# Mutational analysis of a minibinder against shikimate kinase

The target is shikimate kinase, which phosphorylates shikimate on the route to the aromatic amino acids. The site is a mostly helical surface that mixes hydrophobic side chains with polar and charged ones.

Target sequence: MSKILLGFMGAGKTTVGRLLDPNFHDMDELIVNQIGMSINDFFAQEGEEAFRKIETATLESLLANQAKIISPGGGIVVNPHNRDLLEKNPYNIYLRVDFDTLYKRIENDLAMQRPLYLNNTREEFKKIFEARLPIYEKIATHIIDVAGKTPEEIAEIIRCL

Starting binder, 63 residues: QLKLLLENMSDSEIIVFYIALRAKIRFKNGFGKTGDESALSEEEKELYKEFKKRYEEIKKRRQ

The two are predicted to dock like this:
């Protein structure tokens, strides 16, 4: 059974995913490896629709091969087909963090600075965050508020699910 | 049949299908391993060869 980590970059998905599975790879990292360029460059060359199709194919492949931990990019919920795939999975774990904490983490870590952060002002990003929050909450089978918890504590909660 | 399909596909469609097929090999056989076509059916192997060829042609055209 695959456990899917949902949330924005900066919610701690990569750190928690590594604790749960030493062979963990973030889904955007897997896609970058497959396409041989940054996601921003791929958007510029082939368009967002092509990226979303690759994202769906990657998610389908990971689910079909029963990957232990799947950590999709924050935009996984944009495509309704991906939402349908996620809703069939019994373990969708939303790592929930408030916007201000999330945004500070992204500002302070270049590895977290993905298209959503790079291509939007803080206020534009906040609007996207607020629009996506209820979608994550609807899809999530489990919600973990990460404030006040170490990554190790979060991983232990997830192991026991 | 395959040639006719490929004649009607855009560059982006070819890229997407090729990458999706390659992901099937890599995730079935473990990430980071050399592609092993044994995970593919005979029909999928033929698709993989043709899509790989077209993908490489697209890359050359776009360099």

The binder initially engages the site mainly through helix 2, whose Ile15, Val16, Ile19 and Phe27 cover a strip running from target Phe42 past Ile54 to Leu62. Binder Phe31, in the following loop, rests on target Leu30, while binder Ser12 and Arg62 make polar contacts with target Glu46.

Each design is made from, and compared with, the best sequence so far, called the parent sequence. All structures and binding outcomes here are computed predictions, not measurements.

## Design 1: E7A

The E7A variant is expected to bind about as strongly as the parent sequence. Neither glutamate nor alanine at this helix 1 position holds a stable contact with the target, so the carboxylate appears dispensable. The mutation is not kept.

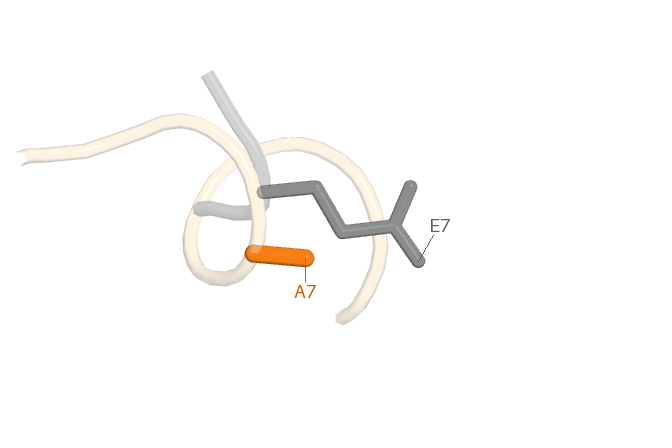
E7A, with no target residue near enough to draw; close-ups show the old side chain in gray, the new in orange and target residues in blue. The close-ups each come from a single predicted structure, whose polar contacts are dashed; the text follows the consensus of the predictions, so the two can differ.

## Design 2: S12T

In our computational screen, S12T is predicted to strengthen binding. Threonine preserves serine's hydrogen bond from helix 2 to target Glu46, and its extra methyl group may help orient the hydroxyl. The contacts alone do not explain the gain: binder Ile15 leaves target Phe42 and Glu46, and binder Arg26 loses its hydrogen bond to target Asn33. S12T is carried forward.

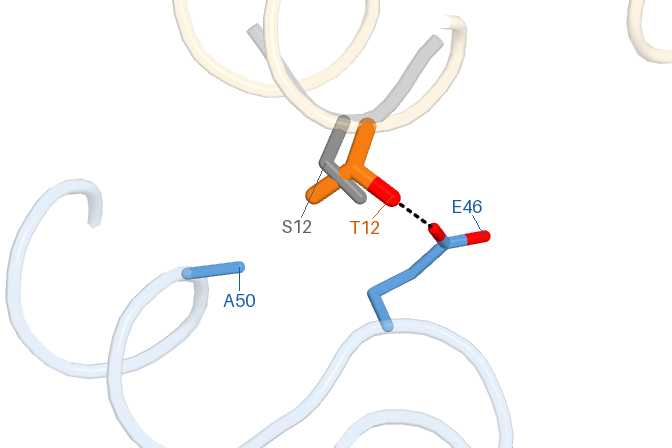
S12T beside target Glu46 and Ala50.

## Design 3: A23R

When A23R is put into the binder, predicted affinity for the target falls sharply. Ala23, on helix 2, only grazes target Gln34 and Ser61, and the arginine variant cannot be placed reliably on the target. A long, charged side chain plausibly does not fit between the helices here. Ala23 stays.

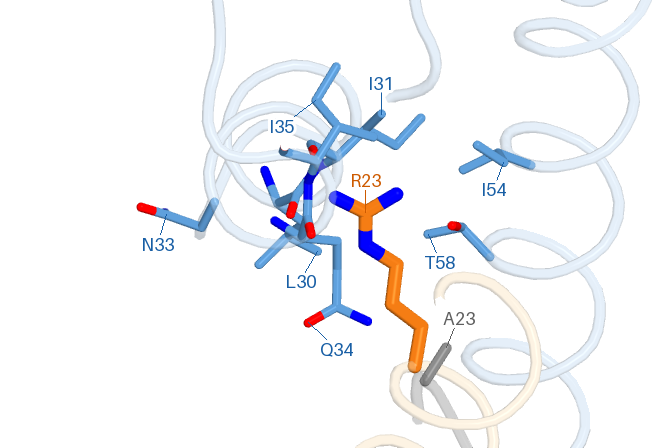
A23R laid onto the parent's pose, with target residues including Leu30, Gln34, Ile54 and Thr58.

## Design 4: F27A

The F27A variant is predicted to bind more strongly. Phe27, on helix 2, lies against target Leu30, Thr58, Ser61 and Leu62, whereas alanine reaches only Ser61. Binder Phe31, however, now meets target Leu62, suggesting that the ring at position 27 keeps its neighbor from settling onto this hydrophobic patch. F27A joins S12T in the parent sequence.

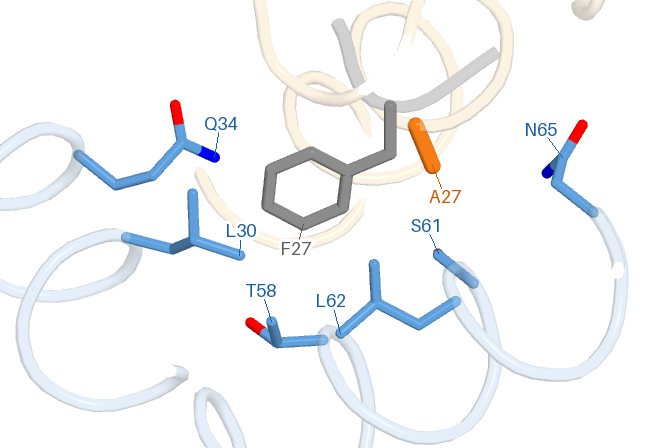
F27A among target Leu30, Gln34, Thr58, Ser61, Leu62 and Asn65.

## Design 5: F31I

F31I is predicted to weaken binding greatly. The loop residue Phe31 contacts target Leu30, Gln34 and Leu62; isoleucine keeps Leu30 and picks up His25 but loses the other two. Its shorter, β-branched side chain may be the wrong shape to span the two leucines. The mutation is discarded.

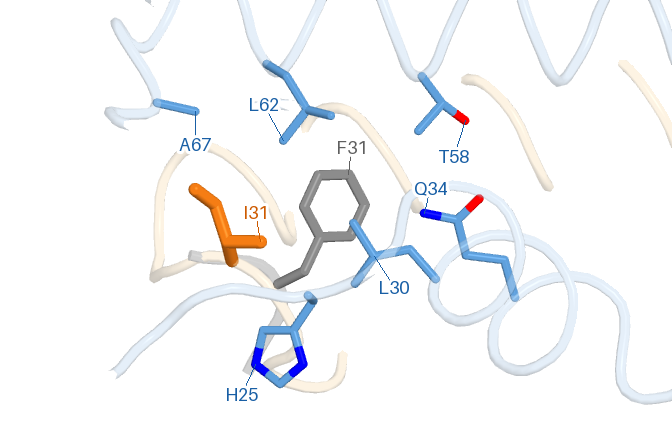
F31I with target residues including His25, Leu30, Gln34 and Leu62.

## Design 6: I15L+I19V

With I15L+I19V in the binder, predicted affinity drops steeply. In this parent's model, helix 2 sets Ile15 against target Phe42 and Glu46 once more, and Ile19 against target Gln34, Ile35 and Ile54. The variant has no dependable binding mode. Both mutations conserve hydrophobicity, which points to a need for precise shape, but their effects cannot be separated. Neither is kept.

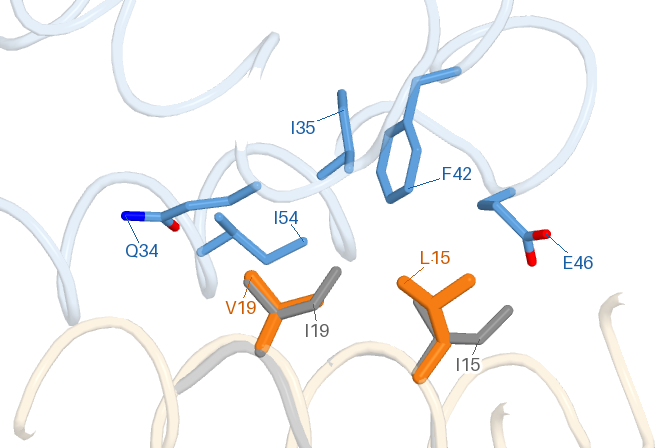
I15L+I19V with target Gln34, Ile35, Phe42, Glu46 and Ile54.

## Design 7: A23I+K33P

The A23I+K33P variant is expected to bind more strongly. Where Ala23 merely brushes target Gln34, Thr58 and Ser61, isoleucine packs against Gln34 and Thr58, while binder Ile19 gives up its contact with Gln34. Loop position 33 has no persistent target contact as lysine or proline. Isoleucine may fill a gap unsuited to arginine, and proline may stiffen the loop, but neither is tested alone. Both enter the parent sequence.

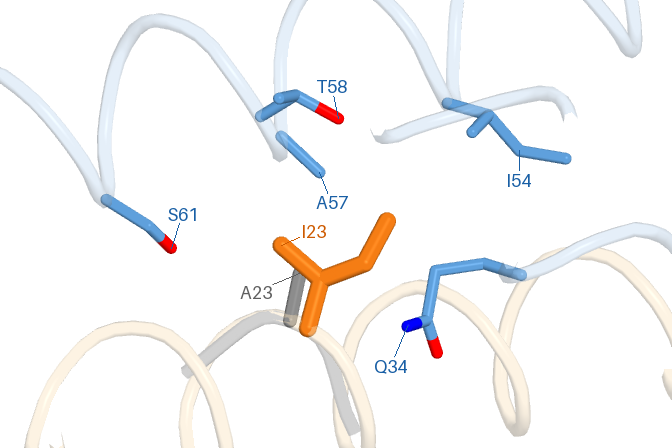
A23I with target Gln34, Ile54, Ala57, Thr58 and Ser61.

## Design 8: K28R

In our screen, K28R is predicted to leave binding unchanged. Lysine and arginine at this helix 2 position both just skim target Asn65, so the exchange preserves the charge and adds no firm interaction. Lys28 stays.

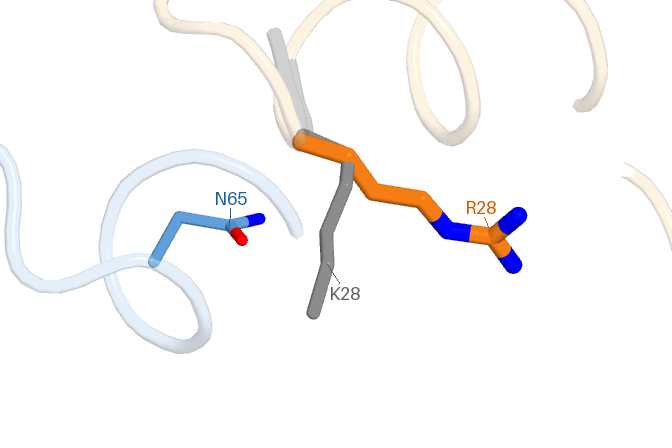
K28R beside target Asn65.

## Design 9: K28R+G32P

When K28R+G32P is introduced, modelled affinity falls. Arg28 again skims target Asn65, and loop residue Pro32, unlike glycine, lightly touches target His25 and Leu30. Meanwhile, binder Ile23 and Ala27 lose their contacts with target Thr58 and Ser61, respectively. Because K28R alone appears neutral, proline is the likelier cause. The pair is dropped.

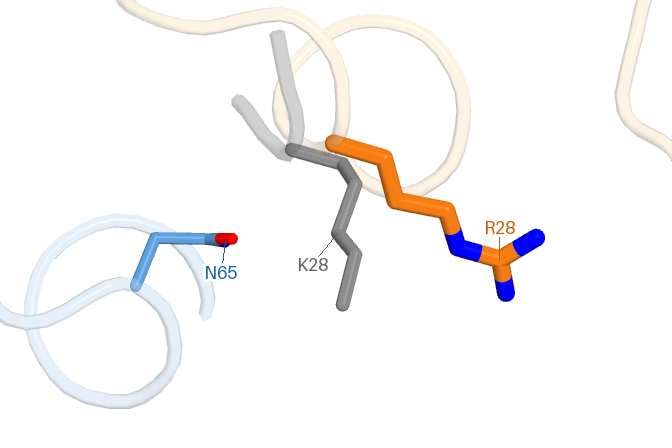
K28R in the double mutant, with target Asn65.

## Design 10: G32P

The G32P variant is predicted to bind less strongly. Neither residue makes a lasting target contact here, so direct interactions do not explain the loss. Glycine allows backbone angles that proline forbids, and the loop may need them to position binder Phe31. Gly32 is retained.

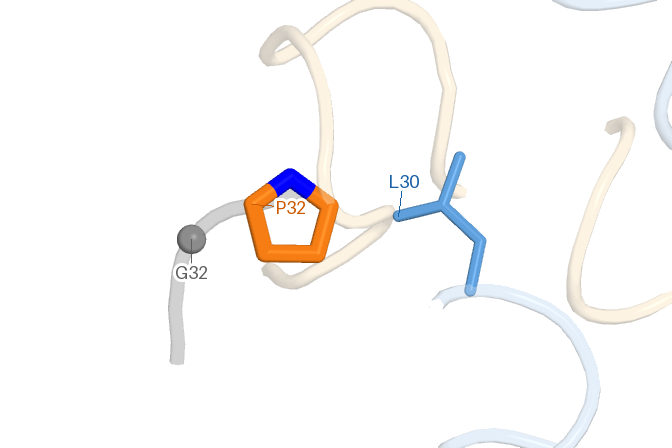
G32P near target Leu30, with the parent laid onto the new pose.

## Design 11: F31A

In our screen, F31A is predicted to weaken binding. Phe31 bridges target Leu30 and Leu62, whereas alanine holds neither. Binder Val16, Ile23 and Ala27 also lose contact with target Ile54, Thr58 and Ser61, respectively, suggesting that this loop side chain helps seat helix 2. The mutation is rejected.

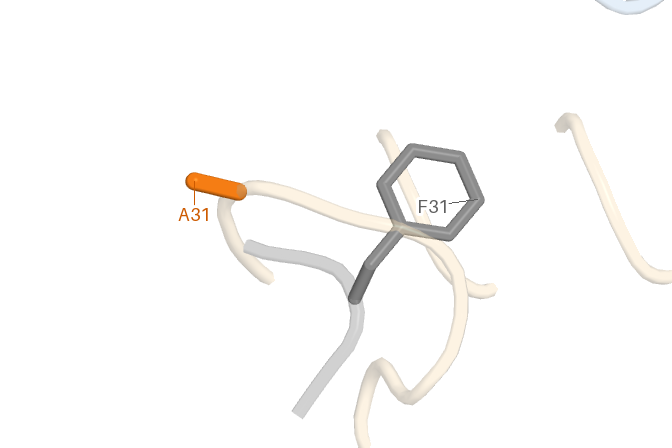
F31A, with the parent laid onto the new pose and no target residue near enough to draw.

## Design 12: E37L

With E37L in the binder, predicted affinity holds. This loop position does not steadily engage the target with either side chain, so leucine apparently finds no hydrophobic partner there. Binder Ile19 regains target Gln34 without evident benefit. Glu37 stays.

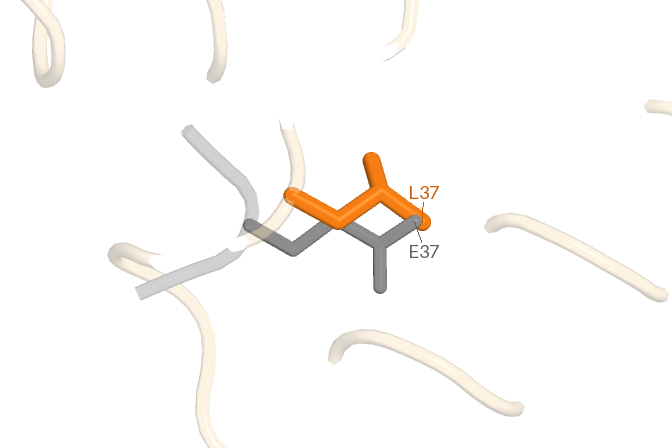
E37L, with the parent laid onto the new pose and no target residue in range.

## Design 13: S10T

The S10T variant is expected to bind about as strongly as the parent sequence. The substitution is chemically the same as S12T, but at loop position 10 neither hydroxyl has a stable partner on the target. It is not carried forward.

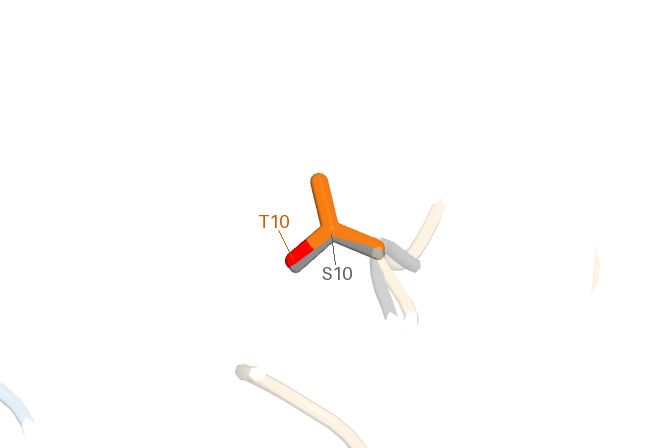
S10T, with no target residue close enough to show.

## Design 14: L5R

L5R is predicted to have little effect on binding. Neither leucine nor arginine at this helix 1 position maintains a target contact, which may be why a new charge is tolerated here but not at position 23. Leu5 is kept.

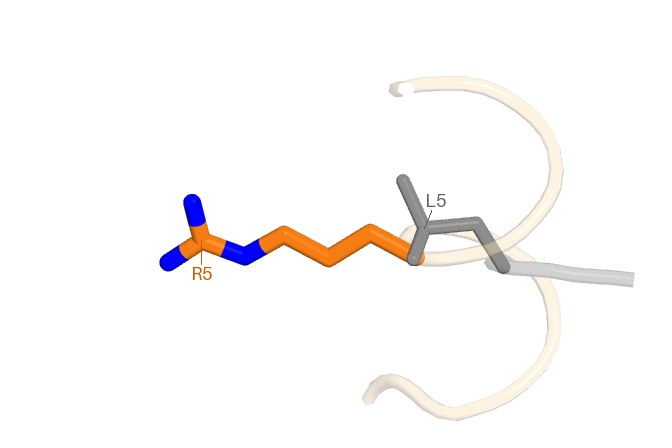
L5R, with no target residue in drawing range.

## Design 15: Q1S

When Q1S is put into the binder, computed affinity stays level. The N-terminal residue makes no consistent target contact before or after. Binder Thr12 gains some packing against target Glu46, to no apparent advantage, and the parent sequence stands.

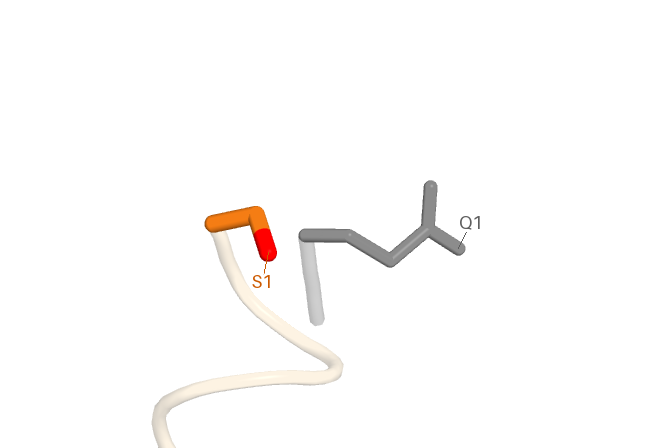
Q1S, with no target residue near enough to appear.

## Design 16: A27V

The A27V variant is predicted to bind about as well as its parent. Valine extends alanine's contact with target Ser61 to Leu62 and Asn65. Binder Ile19 also gains target Gln34, and binder Ile23 gains target Leu30 and Ile31. Against this, binder Phe31 loses target Leu62, and binder Arg22 loses its hydrogen bond to the target Gln34 backbone. The changes may cancel, with binder positions 27 and 31 again seeming to compete for one leucine. Ala27 stays.

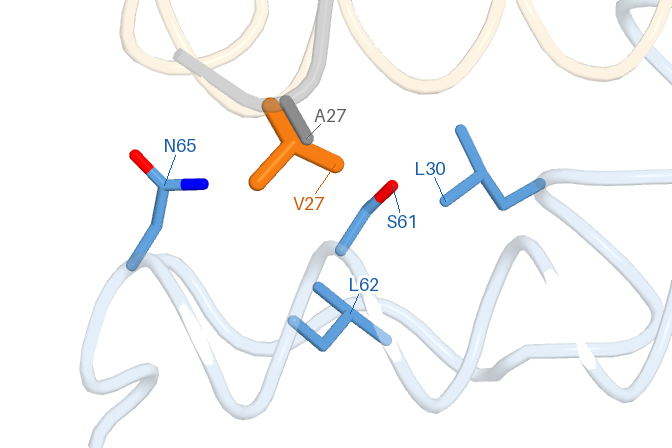
A27V with target Leu30, Ser61, Leu62 and Asn65.

## Design 17: R22Y+R62K

In our screen, R22Y+R62K is predicted to weaken binding. Arg22, on helix 2, hydrogen-bonds to both the backbone and side chain of target Gln34, whereas tyrosine only rests against that residue. On helix 3, Lys62 preserves arginine's salt bridge with target Glu46, which binder Ile15 now also touches. The lost hydrogen bonds are the likelier cause, although the mutations are not tested separately. Neither is adopted.

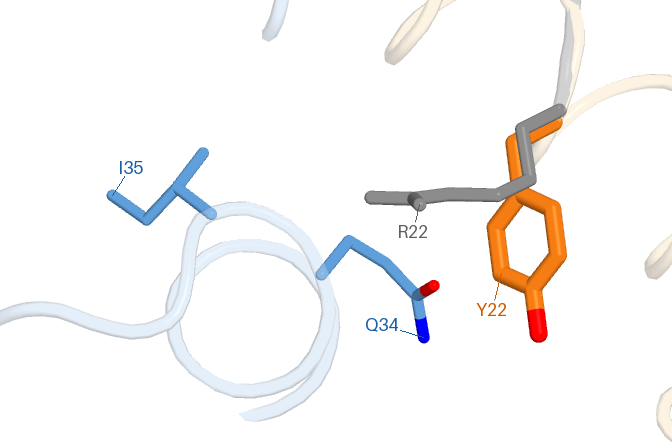
R22Y beside target Gln34 and Ile35.

## Design 18: L21M+Y48F

With L21M+Y48F in the binder, expected affinity holds. Position 21 on helix 2 and position 48 on helix 3 lack stable target contacts in both sequences, and these conservative exchanges presumably leave the fold intact. The parent sequence is retained.

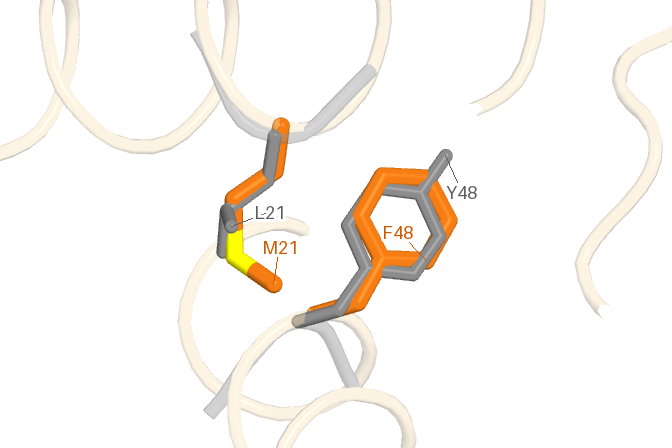
L21M+Y48F, with no target residue close enough to draw.

## Design 19: F31L

The F31L variant is expected to bind about as strongly as the parent sequence. Leucine keeps phenylalanine's contacts with target Leu30 and Leu62 and adds His25. Binder Ile19, Ile23 and Ala27 gain target Gln34, Ile31 and Asn65, respectively, while binder Arg22 loses its bond to the target Gln34 backbone. Since isoleucine and alanine both miss Leu62, spanning the two target leucines seems to matter more than aromaticity. Phe31 stays.

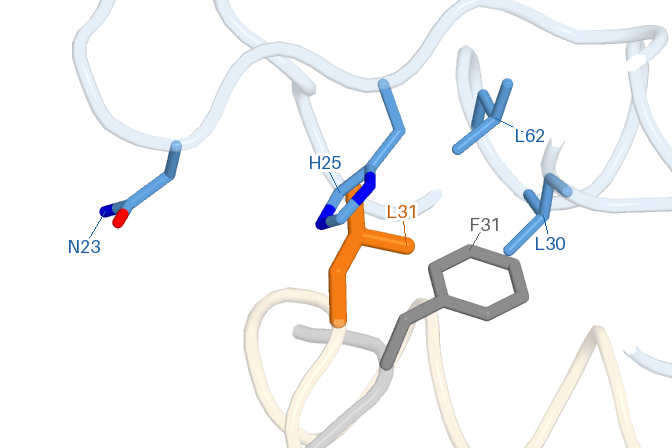
F31L with target Asn23, His25, Leu30 and Leu62.

## The final sequence

The best overall is design 7, which carries S12T+A23I+F27A+K33P and is predicted to bind far more strongly than the starting binder, with a confidently modelled interface.

Final sequence: QLKLLLENMSDTEIIVFYIALRIKIRAKNGFGPTGDESALSEEEKELYKEFKKRYEEIKKRRQ

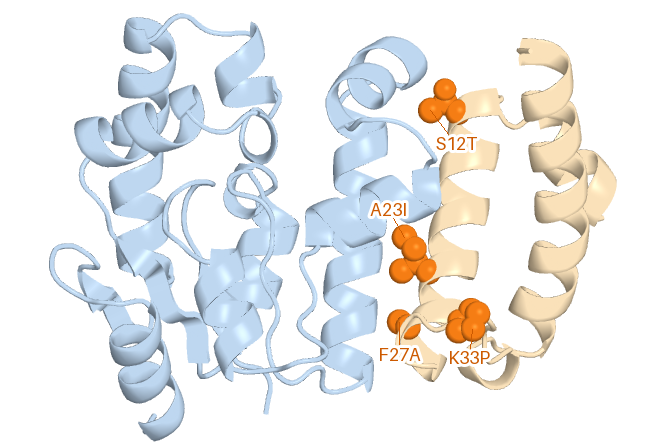
The final complex, with the target in pale blue, the binder in pale orange and side chains that differ from the start as orange spheres.

## What this target wants from a binder

The predictions favor a helix with a closely fitted aliphatic face: binder Val16 on target Ala50, Lys53 and Ile54, binder Ile19 on target Ile35 and Ile54, and binder Ile23 (tested only alongside Pro33) on target Gln34 and Thr58. Position 27 does best as a small residue, alanine or valine, while position 31 needs a hydrophobic side chain that reaches both target Leu30 and Leu62, as phenylalanine and leucine do. The favored polar contacts run from binder Thr12 and Arg62 to target Glu46, and from binder Arg22 to target Gln34.

The mutations tried away from the interface at binder positions 1, 5, 7, 10, 21, 37 and 48 bring no predicted gain. The models argue against arginine at 23, phenylalanine at 27, isoleucine or alanine at 31, proline at 32, and the pairs I15L+I19V and R22Y+R62K.